A binder for this glutaredoxin family protein had to solve a problem of mixed chemistry. The site combined helices and loops in which nonpolar side chains lay among polar and charged ones. Covering nonpolar surface is generally favorable, but polar groups stripped of water need new partners.

The target sequence was: MTASVLEAPANTSAGSDFTLEIYSKPACVQCGAAHRKARKNGIVFVDARLHEDNELNQEAVRELGISLGVASAPLCIIRAADGTITDSWGGFNPGKMDEWADRLPMTPEAAAKKAAEIAAASTELLAA

The starting design, an 80-residue minibinder, was: SEMEELIRQLKELAKLLEENPKDPEIQKEGQRRVLDIIDRLEDIMDEDGEEEEEITVIFYQEDDGGLTKEPFTYKVKRPG

In silico complex, binder last:
Amino acid sequence: MTASVLEAPANTSAGSDFTLEIYSKPACVQCGAAHRKARKNGIVFVDARLHEDNELNQEAVRELGISLGVASAPLCIIRAADGTITDSWGGFNPGKMDEWADRLPMTPEAAAKKAAEIAAASTELLAA
Amino acid sequence: SEMEELIRQLKELAKLLEENPKDPEIQKEGQRRVLDIIDRLEDIMDEDGEEEEEITVIFYQEDDGGLTKEPFTYKVKRPG
């Protein structure tokens, strides 16, 4: 269920110019926290699970983290549509996730909930 | 309130983890509890809260190179 790399193309669901990638490893408490926050906020991200996903090049990910100065799991990367790394951080960092949240793709479920909330608020305003 | 109790527990766990860096059972269970508390705080916290507090928790984890130290800081916002 969680095995595959979704691969690929930019703009897979919401038309955002940016993509969040979360590279996690087993027995990583902060990785779980990052996943939970992303899912609760409806943020679409690449769920790259080291040691569990046979298609990931673990050595390349380690070298990328070193080059970015990231010492903690998970390695979190914001990529622009052209593949350029625009931001990066390590560990569970809800401040960085909040900073990028409105510029990342939103799951269809979260988008529908937000639209329904806006419609309900508008109706209440008109009834007043 | 539930939020204040969760914050109190988070601070107690942060102290417990820092005081027992070499105890793998305390680290495993304490880290799990910290993240469960944060998960609940994210569910109930109002982003428009007026009082902000930063809580630092240090996680000690065993990996290929031995025991590592991973600090992180969580911002919690309280109603004013």

In each round, a script mutated the best design so far, called the incumbent. All structures were computed, and each gain, loss or preservation of binding was likewise predicted rather than measured.

## Round 1: Q31E/K69P

The double mutation Q31E/K69P ranked higher than the start and became the incumbent. The starting binder could not be placed reliably, but the variant docked with E31, in its second helix, against target V29. P69, in the second strand, made no consistent contact. Neither mutation was tested alone, so the gain could not be assigned.

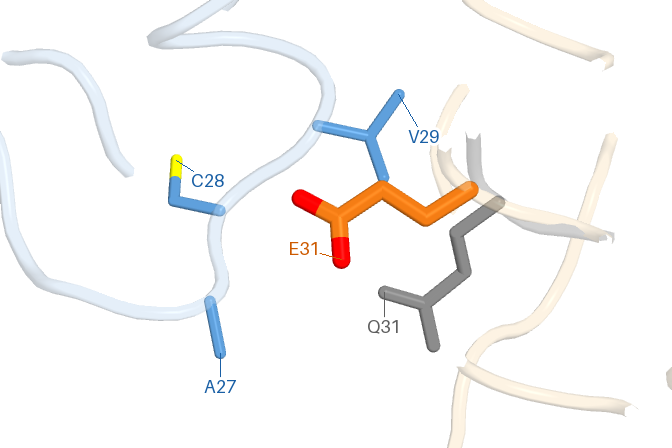
Q31E near target A27, C28 and V29, with the old binder laid onto the new pose (old side chain gray, new orange, target residues blue). Here and below, any dashes link polar atoms that lie close in one sampled model; some don't hold up in repeat predictions, and the text doesn't count them.

## Round 2: E31Y/L35E

E31Y/L35E was predicted to weaken binding greatly. In the incumbent, E31 touched target V29, while L35, one helical turn along, lay against target V29, G32, A33 and R36. The variant had no dependable placement. A carboxylate on this largely nonpolar patch was a plausible cause, although the bulky tyrosine may have contributed.

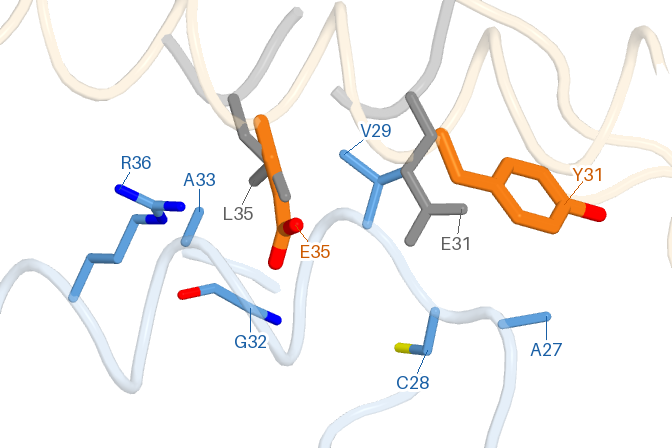
L35E and E31Y with target V29, G32, A33, R36 and nearby residues.

## Round 3: P71I

With P71I, predicted binding was much stronger, and the mutation was carried forward. The proline, in the second strand, had only grazed target Q30, whereas I71 formed a backbone hydrogen bond with it. Proline lacks an amide hydrogen and constrains the chain, so its removal probably let the backbone engage.

The binder also shifted. Its E70 gained packing against target C28 and a hydrogen bond to the V29 backbone, and its Q61 exchanged a hydrogen bond to target A27 for packing. Binder L35 left target G32, and binder D64 lost a salt bridge to target K25.

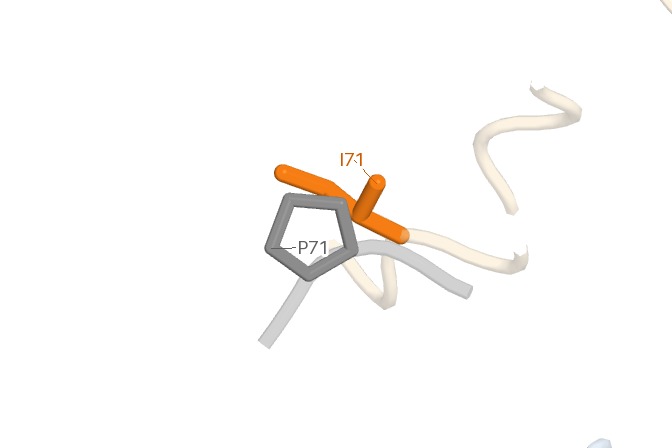
P71I, with no target residue near enough to be drawn.

## Round 4: E51H

E51H left predicted binding essentially unchanged and was not retained. Neither side chain at this first-strand position made a lasting contact with the target, which probably explained the indifference.

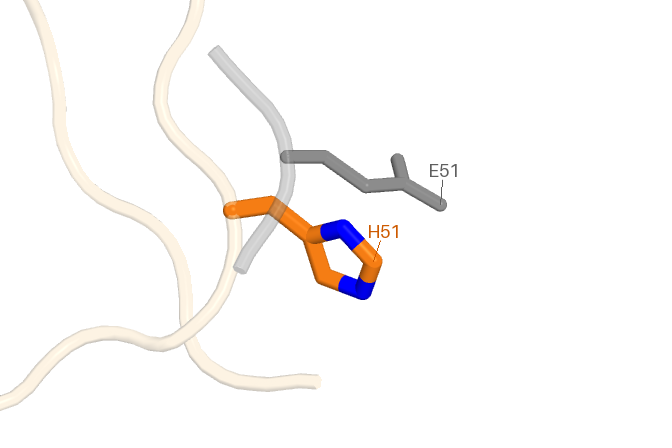
E51H, with no target residue within drawing range.

## Round 5: E70W

The E70W variant ranked far lower than the incumbent. The glutamate had rested against target C28 and V29 and hydrogen-bonded to the backbone of V29 and Q30. With tryptophan, no reliable complex emerged. An indole cannot accept hydrogen bonds from backbone amides as a carboxylate does, and its bulk may also have interfered.

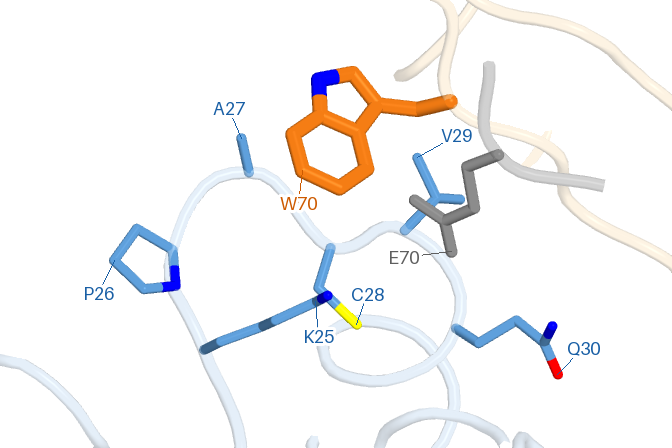
E70W beside target residues K25 through Q30.

## Round 6: E70Y

E70Y was predicted to bind much more weakly. The binder again lacked a well-defined position. Although tyrosine can form hydrogen bonds, its hydroxyl sits beyond a rigid ring and presumably could not reproduce the glutamate's approach to the backbone of target V29 and Q30.

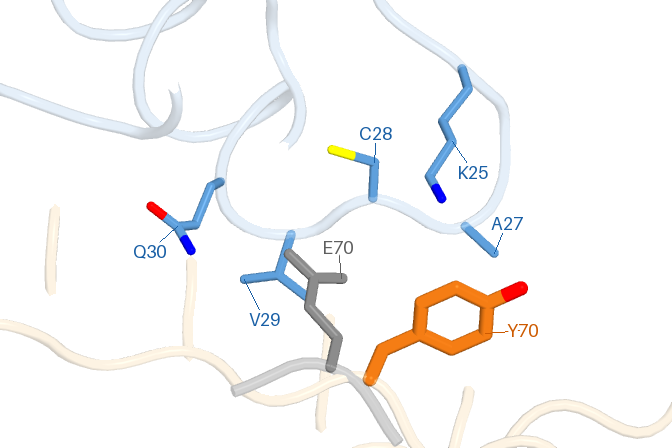
E70Y beside target K25 and A27 through Q30.

## Round 7: Y74W

Y74W, in the second strand, ranked lower. Tryptophan lay against target F92 as tyrosine had, but binder I38 lost its own contact with that residue. The larger ring may have kept the helix and strand from sharing the phenylalanine.

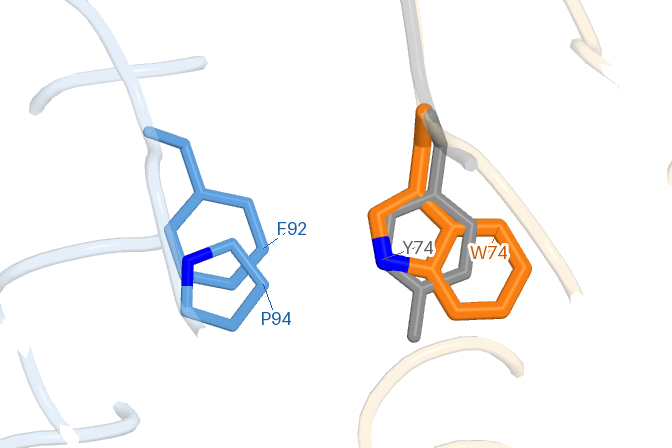
Y74W with target F92 and P94.

## Round 8: I38V/D39L

Predicted binding was far weaker after I38V/D39L. In the incumbent's second helix, I38 touched target F92, and D39 made a salt bridge with target R36 and a backbone hydrogen bond to K40. The variant could not be docked with confidence. Shortening the nonpolar side chain, removing the charge, or both could have been responsible.

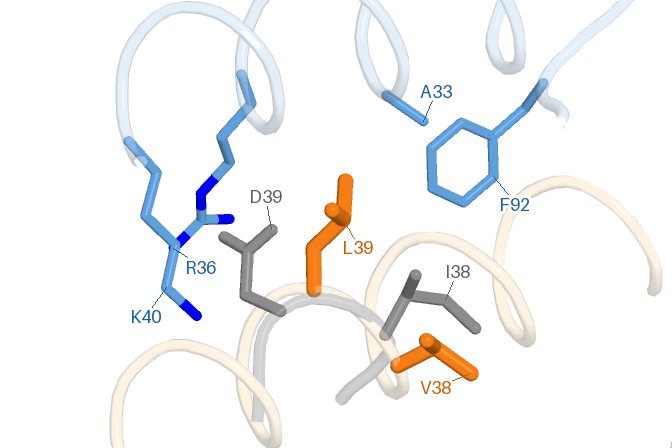
D39L and I38V with target A33, R36, K40 and F92.

## Round 9: L35A/D39E/E42D

The triple mutation L35A/D39E/E42D ranked far lower. L35 had covered target V29, A33 and R36, while D39 and E42 had paired with target R36 and K37, respectively. No convincing arrangement survived, even though every charge was preserved. This suggested that nonpolar bulk or the reach of the acids mattered along the helix.

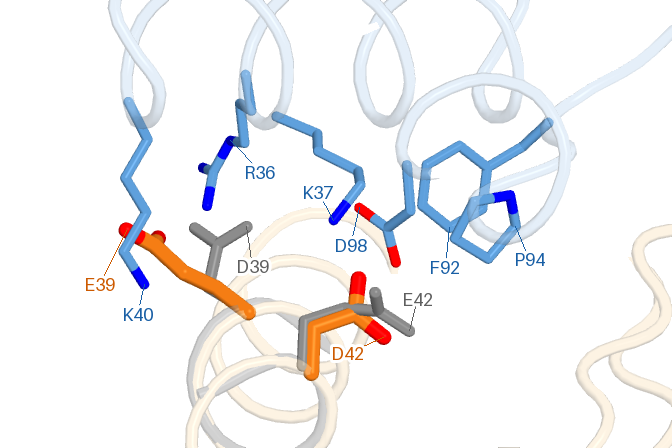
E42D and D39E laid onto the earlier pose, near target R36, K37, K40 and D98.

## Round 10: E31I/E70Q

E31I/E70Q was predicted to weaken binding. I31 preserved the contact with target V29. Q70 hydrogen-bonded to target Q30 but lacked the glutamate's packing and its paired bonds to the backbone, so the neutral amide seemed the likelier liability, though it was not isolated.

Elsewhere, binder L35 traded target R36 for F92, and binder F59 and Y74 reached target Q30 and P94, respectively. Binder E42 lost its packing with target P94, as did Q61 with target A27.

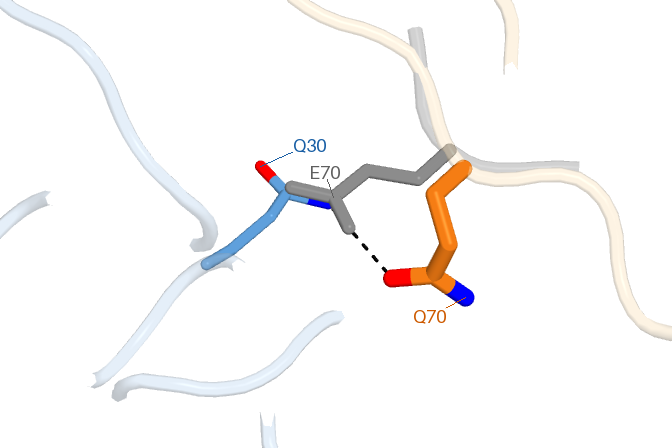
E70Q near target Q30, with the old binder laid onto the new pose.

## Round 11: E31R

E31R made predicted binding much weaker. Arginine still touched target V29 and also reached A27, and binder E42 no longer sat close to the like-charged target D98. These apparently benign changes did not explain the loss, although the charge reversal or the longer side chain may have carried a cost.

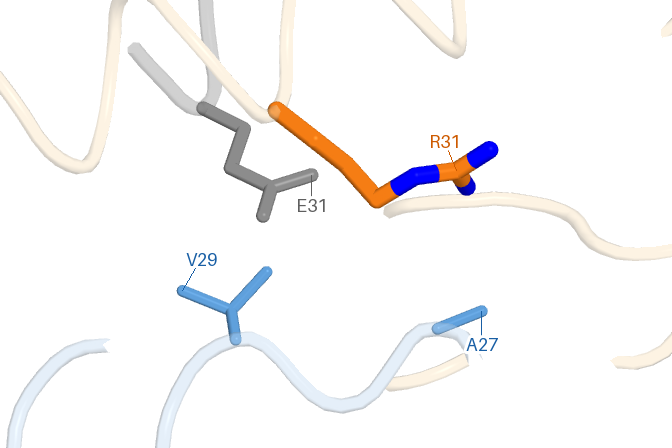
E31R with target A27 and V29.

## Round 12: L35F/F72R/Y74V

The L35F/F72R/Y74V variant was predicted to bind far more weakly. Binder L35, F72 and Y74 had together covered a largely nonpolar surface including target V29, A33 and F92, and the variant found no settled position. Enlarging the first, charging the second and shrinking the third could each have spoiled that fit.

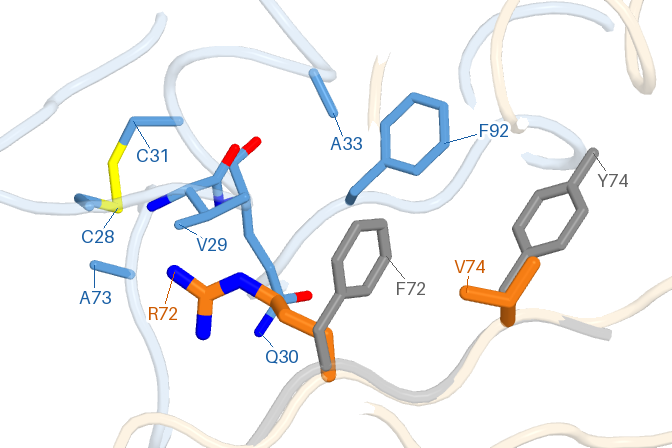
F72R and Y74V laid onto the earlier pose, with target residues including V29, Q30, A33 and F92.

## Round 13: F72Y

F72Y ranked far below the incumbent. The phenylalanine had nestled among target V29, Q30 and F92, and one added hydroxyl left the binder's placement uncertain. The enclosed position probably offered that polar group too little room or no hydrogen-bonding partner.

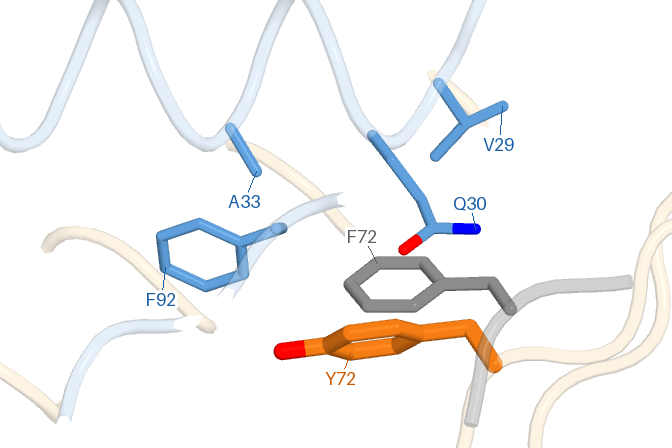
F72Y among target V29, Q30, A33 and F92.

## Round 14: E70D

E70D was predicted to weaken binding sharply. Aspartate kept the charge but only brushed target A27, C28 and V29, and the hydrogen bonds to the V29 and Q30 backbone disappeared. Being one methylene shorter, it apparently could not deliver its carboxylate to the same place.

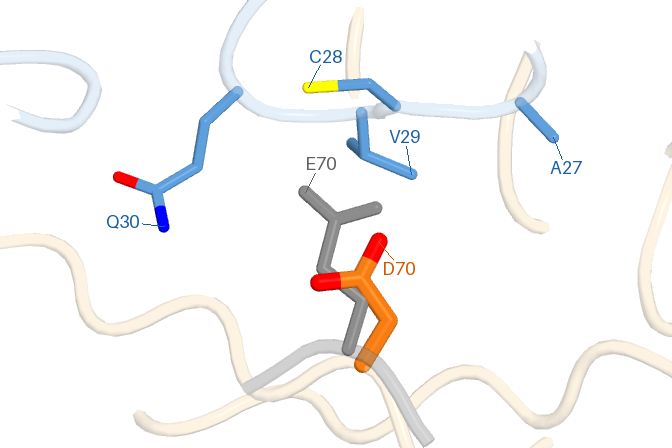
E70D beside target A27 through Q30.

## Round 15: D39W

After D39W, predicted binding was much weaker. The mutation removed the acid that had paired with target R36, and the complex could no longer be modelled reliably. A large neutral ring appeared to be a poor match for the basic surface formed by target R36 and K40.

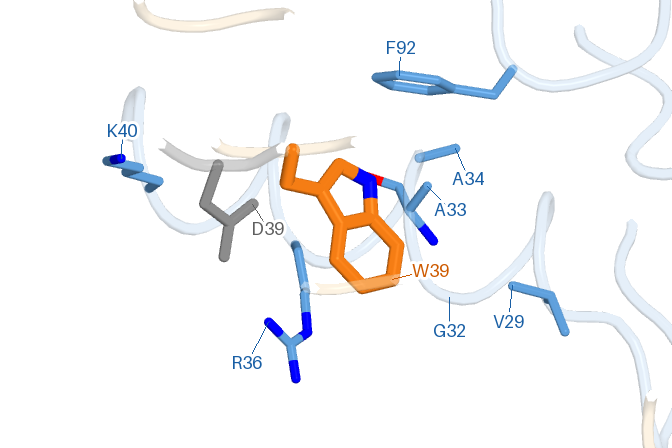
D39W laid onto the earlier pose, with target residues including A33, R36, K40 and F92.

## Round 16: E42K/E70T

E42K/E70T ranked far lower. E42 had formed a salt bridge with target K37 and touched P94, albeit near the acidic D98, while E70 had held the target backbone. The variant had no trustworthy binding mode. Lysine may have repelled K37, and threonine was probably too short to replace glutamate, but the effects could not be separated.

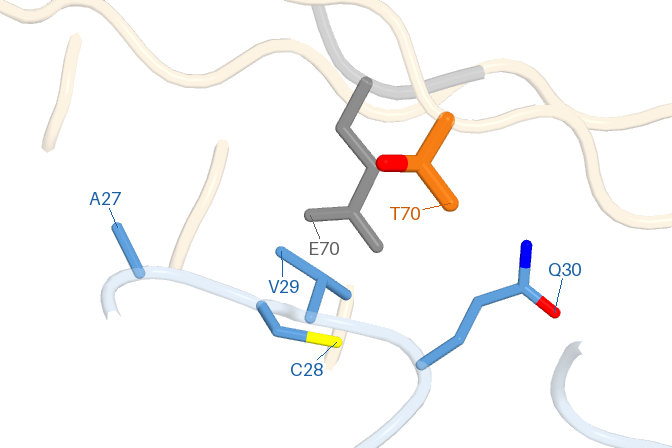
E70T beside target A27 through Q30.

## Round 17: K11R/M45K/Q61H

K11R/M45K/Q61H was predicted to strengthen binding, and all three mutations entered the incumbent. Position 11, in the first helix, had no persistent target contact before or after. The loop residue M45 had also lacked one, whereas K45 formed a salt bridge with target D98, despite lying near the positive K37. In the first strand, H61 kept the glutamine's packing against target A27 and added a hydrogen bond to its backbone. Either new interaction might have accounted for the gain.

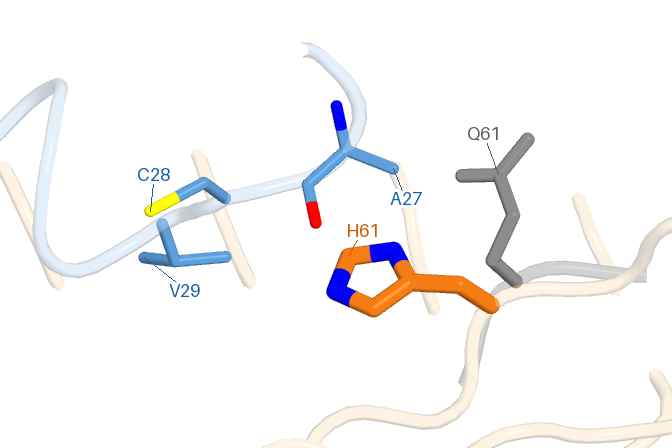
Q61H with target A27, C28 and V29.

## Round 18: E31S/E42R/F59I

The E31S/E42R/F59I variant was predicted to bind much more weakly than the new incumbent. E31 and the first-strand F59 had both rested against target V29, and E42 had paired with target K37. The variant's position was unresolved, perhaps because smaller side chains uncovered V29, or because arginine faced a like charge.

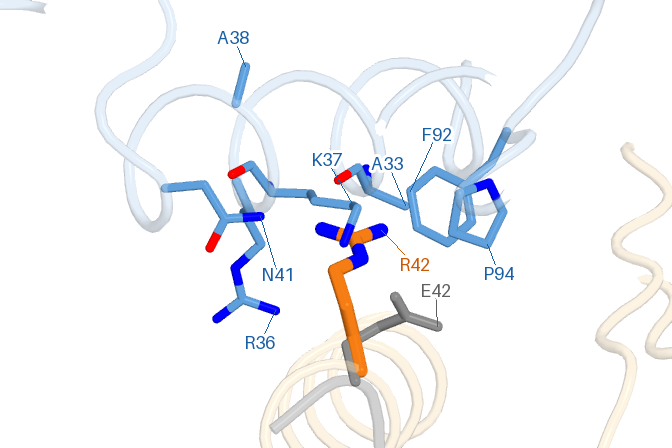
E42R laid onto the earlier pose, with target residues including R36, K37, N41 and P94.

## Round 19: F72M

F72M ranked about level with the incumbent, which was therefore kept. Phenylalanine had contacted target V29, Q30, A33 and F92, whereas methionine retained only Q30. Binder E70 gained a hydrogen bond to target Q30 and binder Y74 reached target P94, possibly in compensation. Unlike tyrosine, a flexible nonpolar side chain seemed able to adapt to this space.

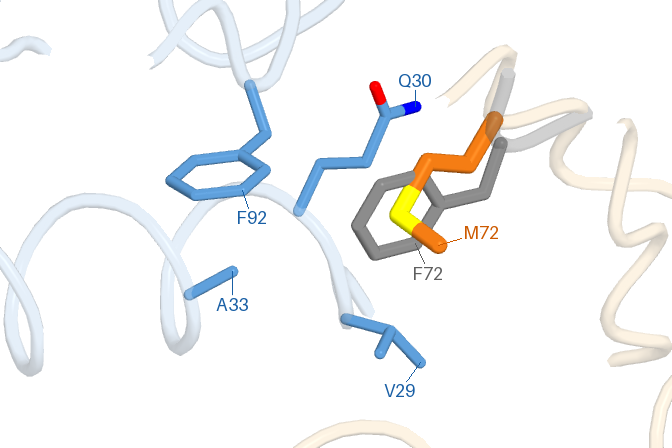
F72M among target V29, Q30, A33 and F92.

## What the predictions favored

The best design arose in round 17. It carried K11R/Q31E/M45K/Q61H/K69P/P71I, ranked far higher than the start and had a confidently predicted interface.

Its sequence was: SEMEELIRQLRELAKLLEENPKDPEIQKEGERRVLDIIDRLEDIKDEDGEEEEEITVIFYHEDDGGLTPEIFTYKVKRPG

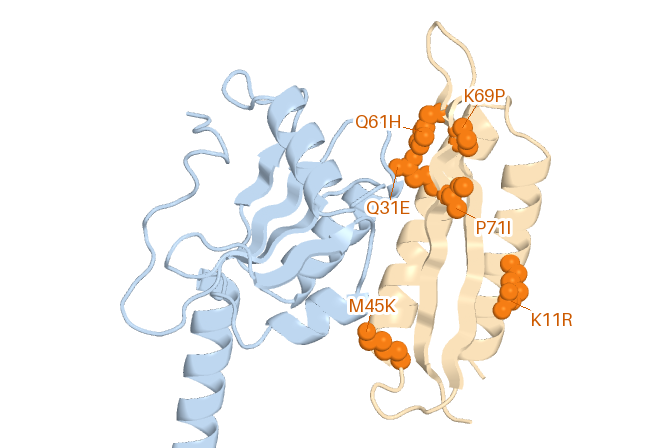
The final complex, with the target pale blue, the binder pale orange and side chains that differ from the start as orange spheres.

The predictions favored a binder that met target A27 through Q30 with well-placed hydrogen bonds. Binder position 70 called for glutamate, apparently for both its carboxylate and its reach. Position 71 did much better with isoleucine than proline, probably because its backbone could then engage Q30. H61 added a bond to target A27, although its separate value was untested.

Nonpolar side chains at binder positions 35, 38, 59 and 72, together with Y74, covered target V29, A33 and F92. Phenylalanine or methionine suited position 72, while the evidence for L35, I38 and F59 came only from contacts and combined mutations. Alongside this patch, binder D36 and D39 paired with target R36, E42 with K37, D43 with K40, and K45 with D98.

The predictions argued against aspartate or large aromatic residues at binder position 70, proline at 71, tyrosine at 72, tryptophan at 39 or 74, and arginine at 31. Positive charge at 42 also fared poorly, though only in combination. Overall, they favored snug nonpolar packing, acids facing the target's basic helix surface, and a glutamate reaching the backbone of V29 and Q30.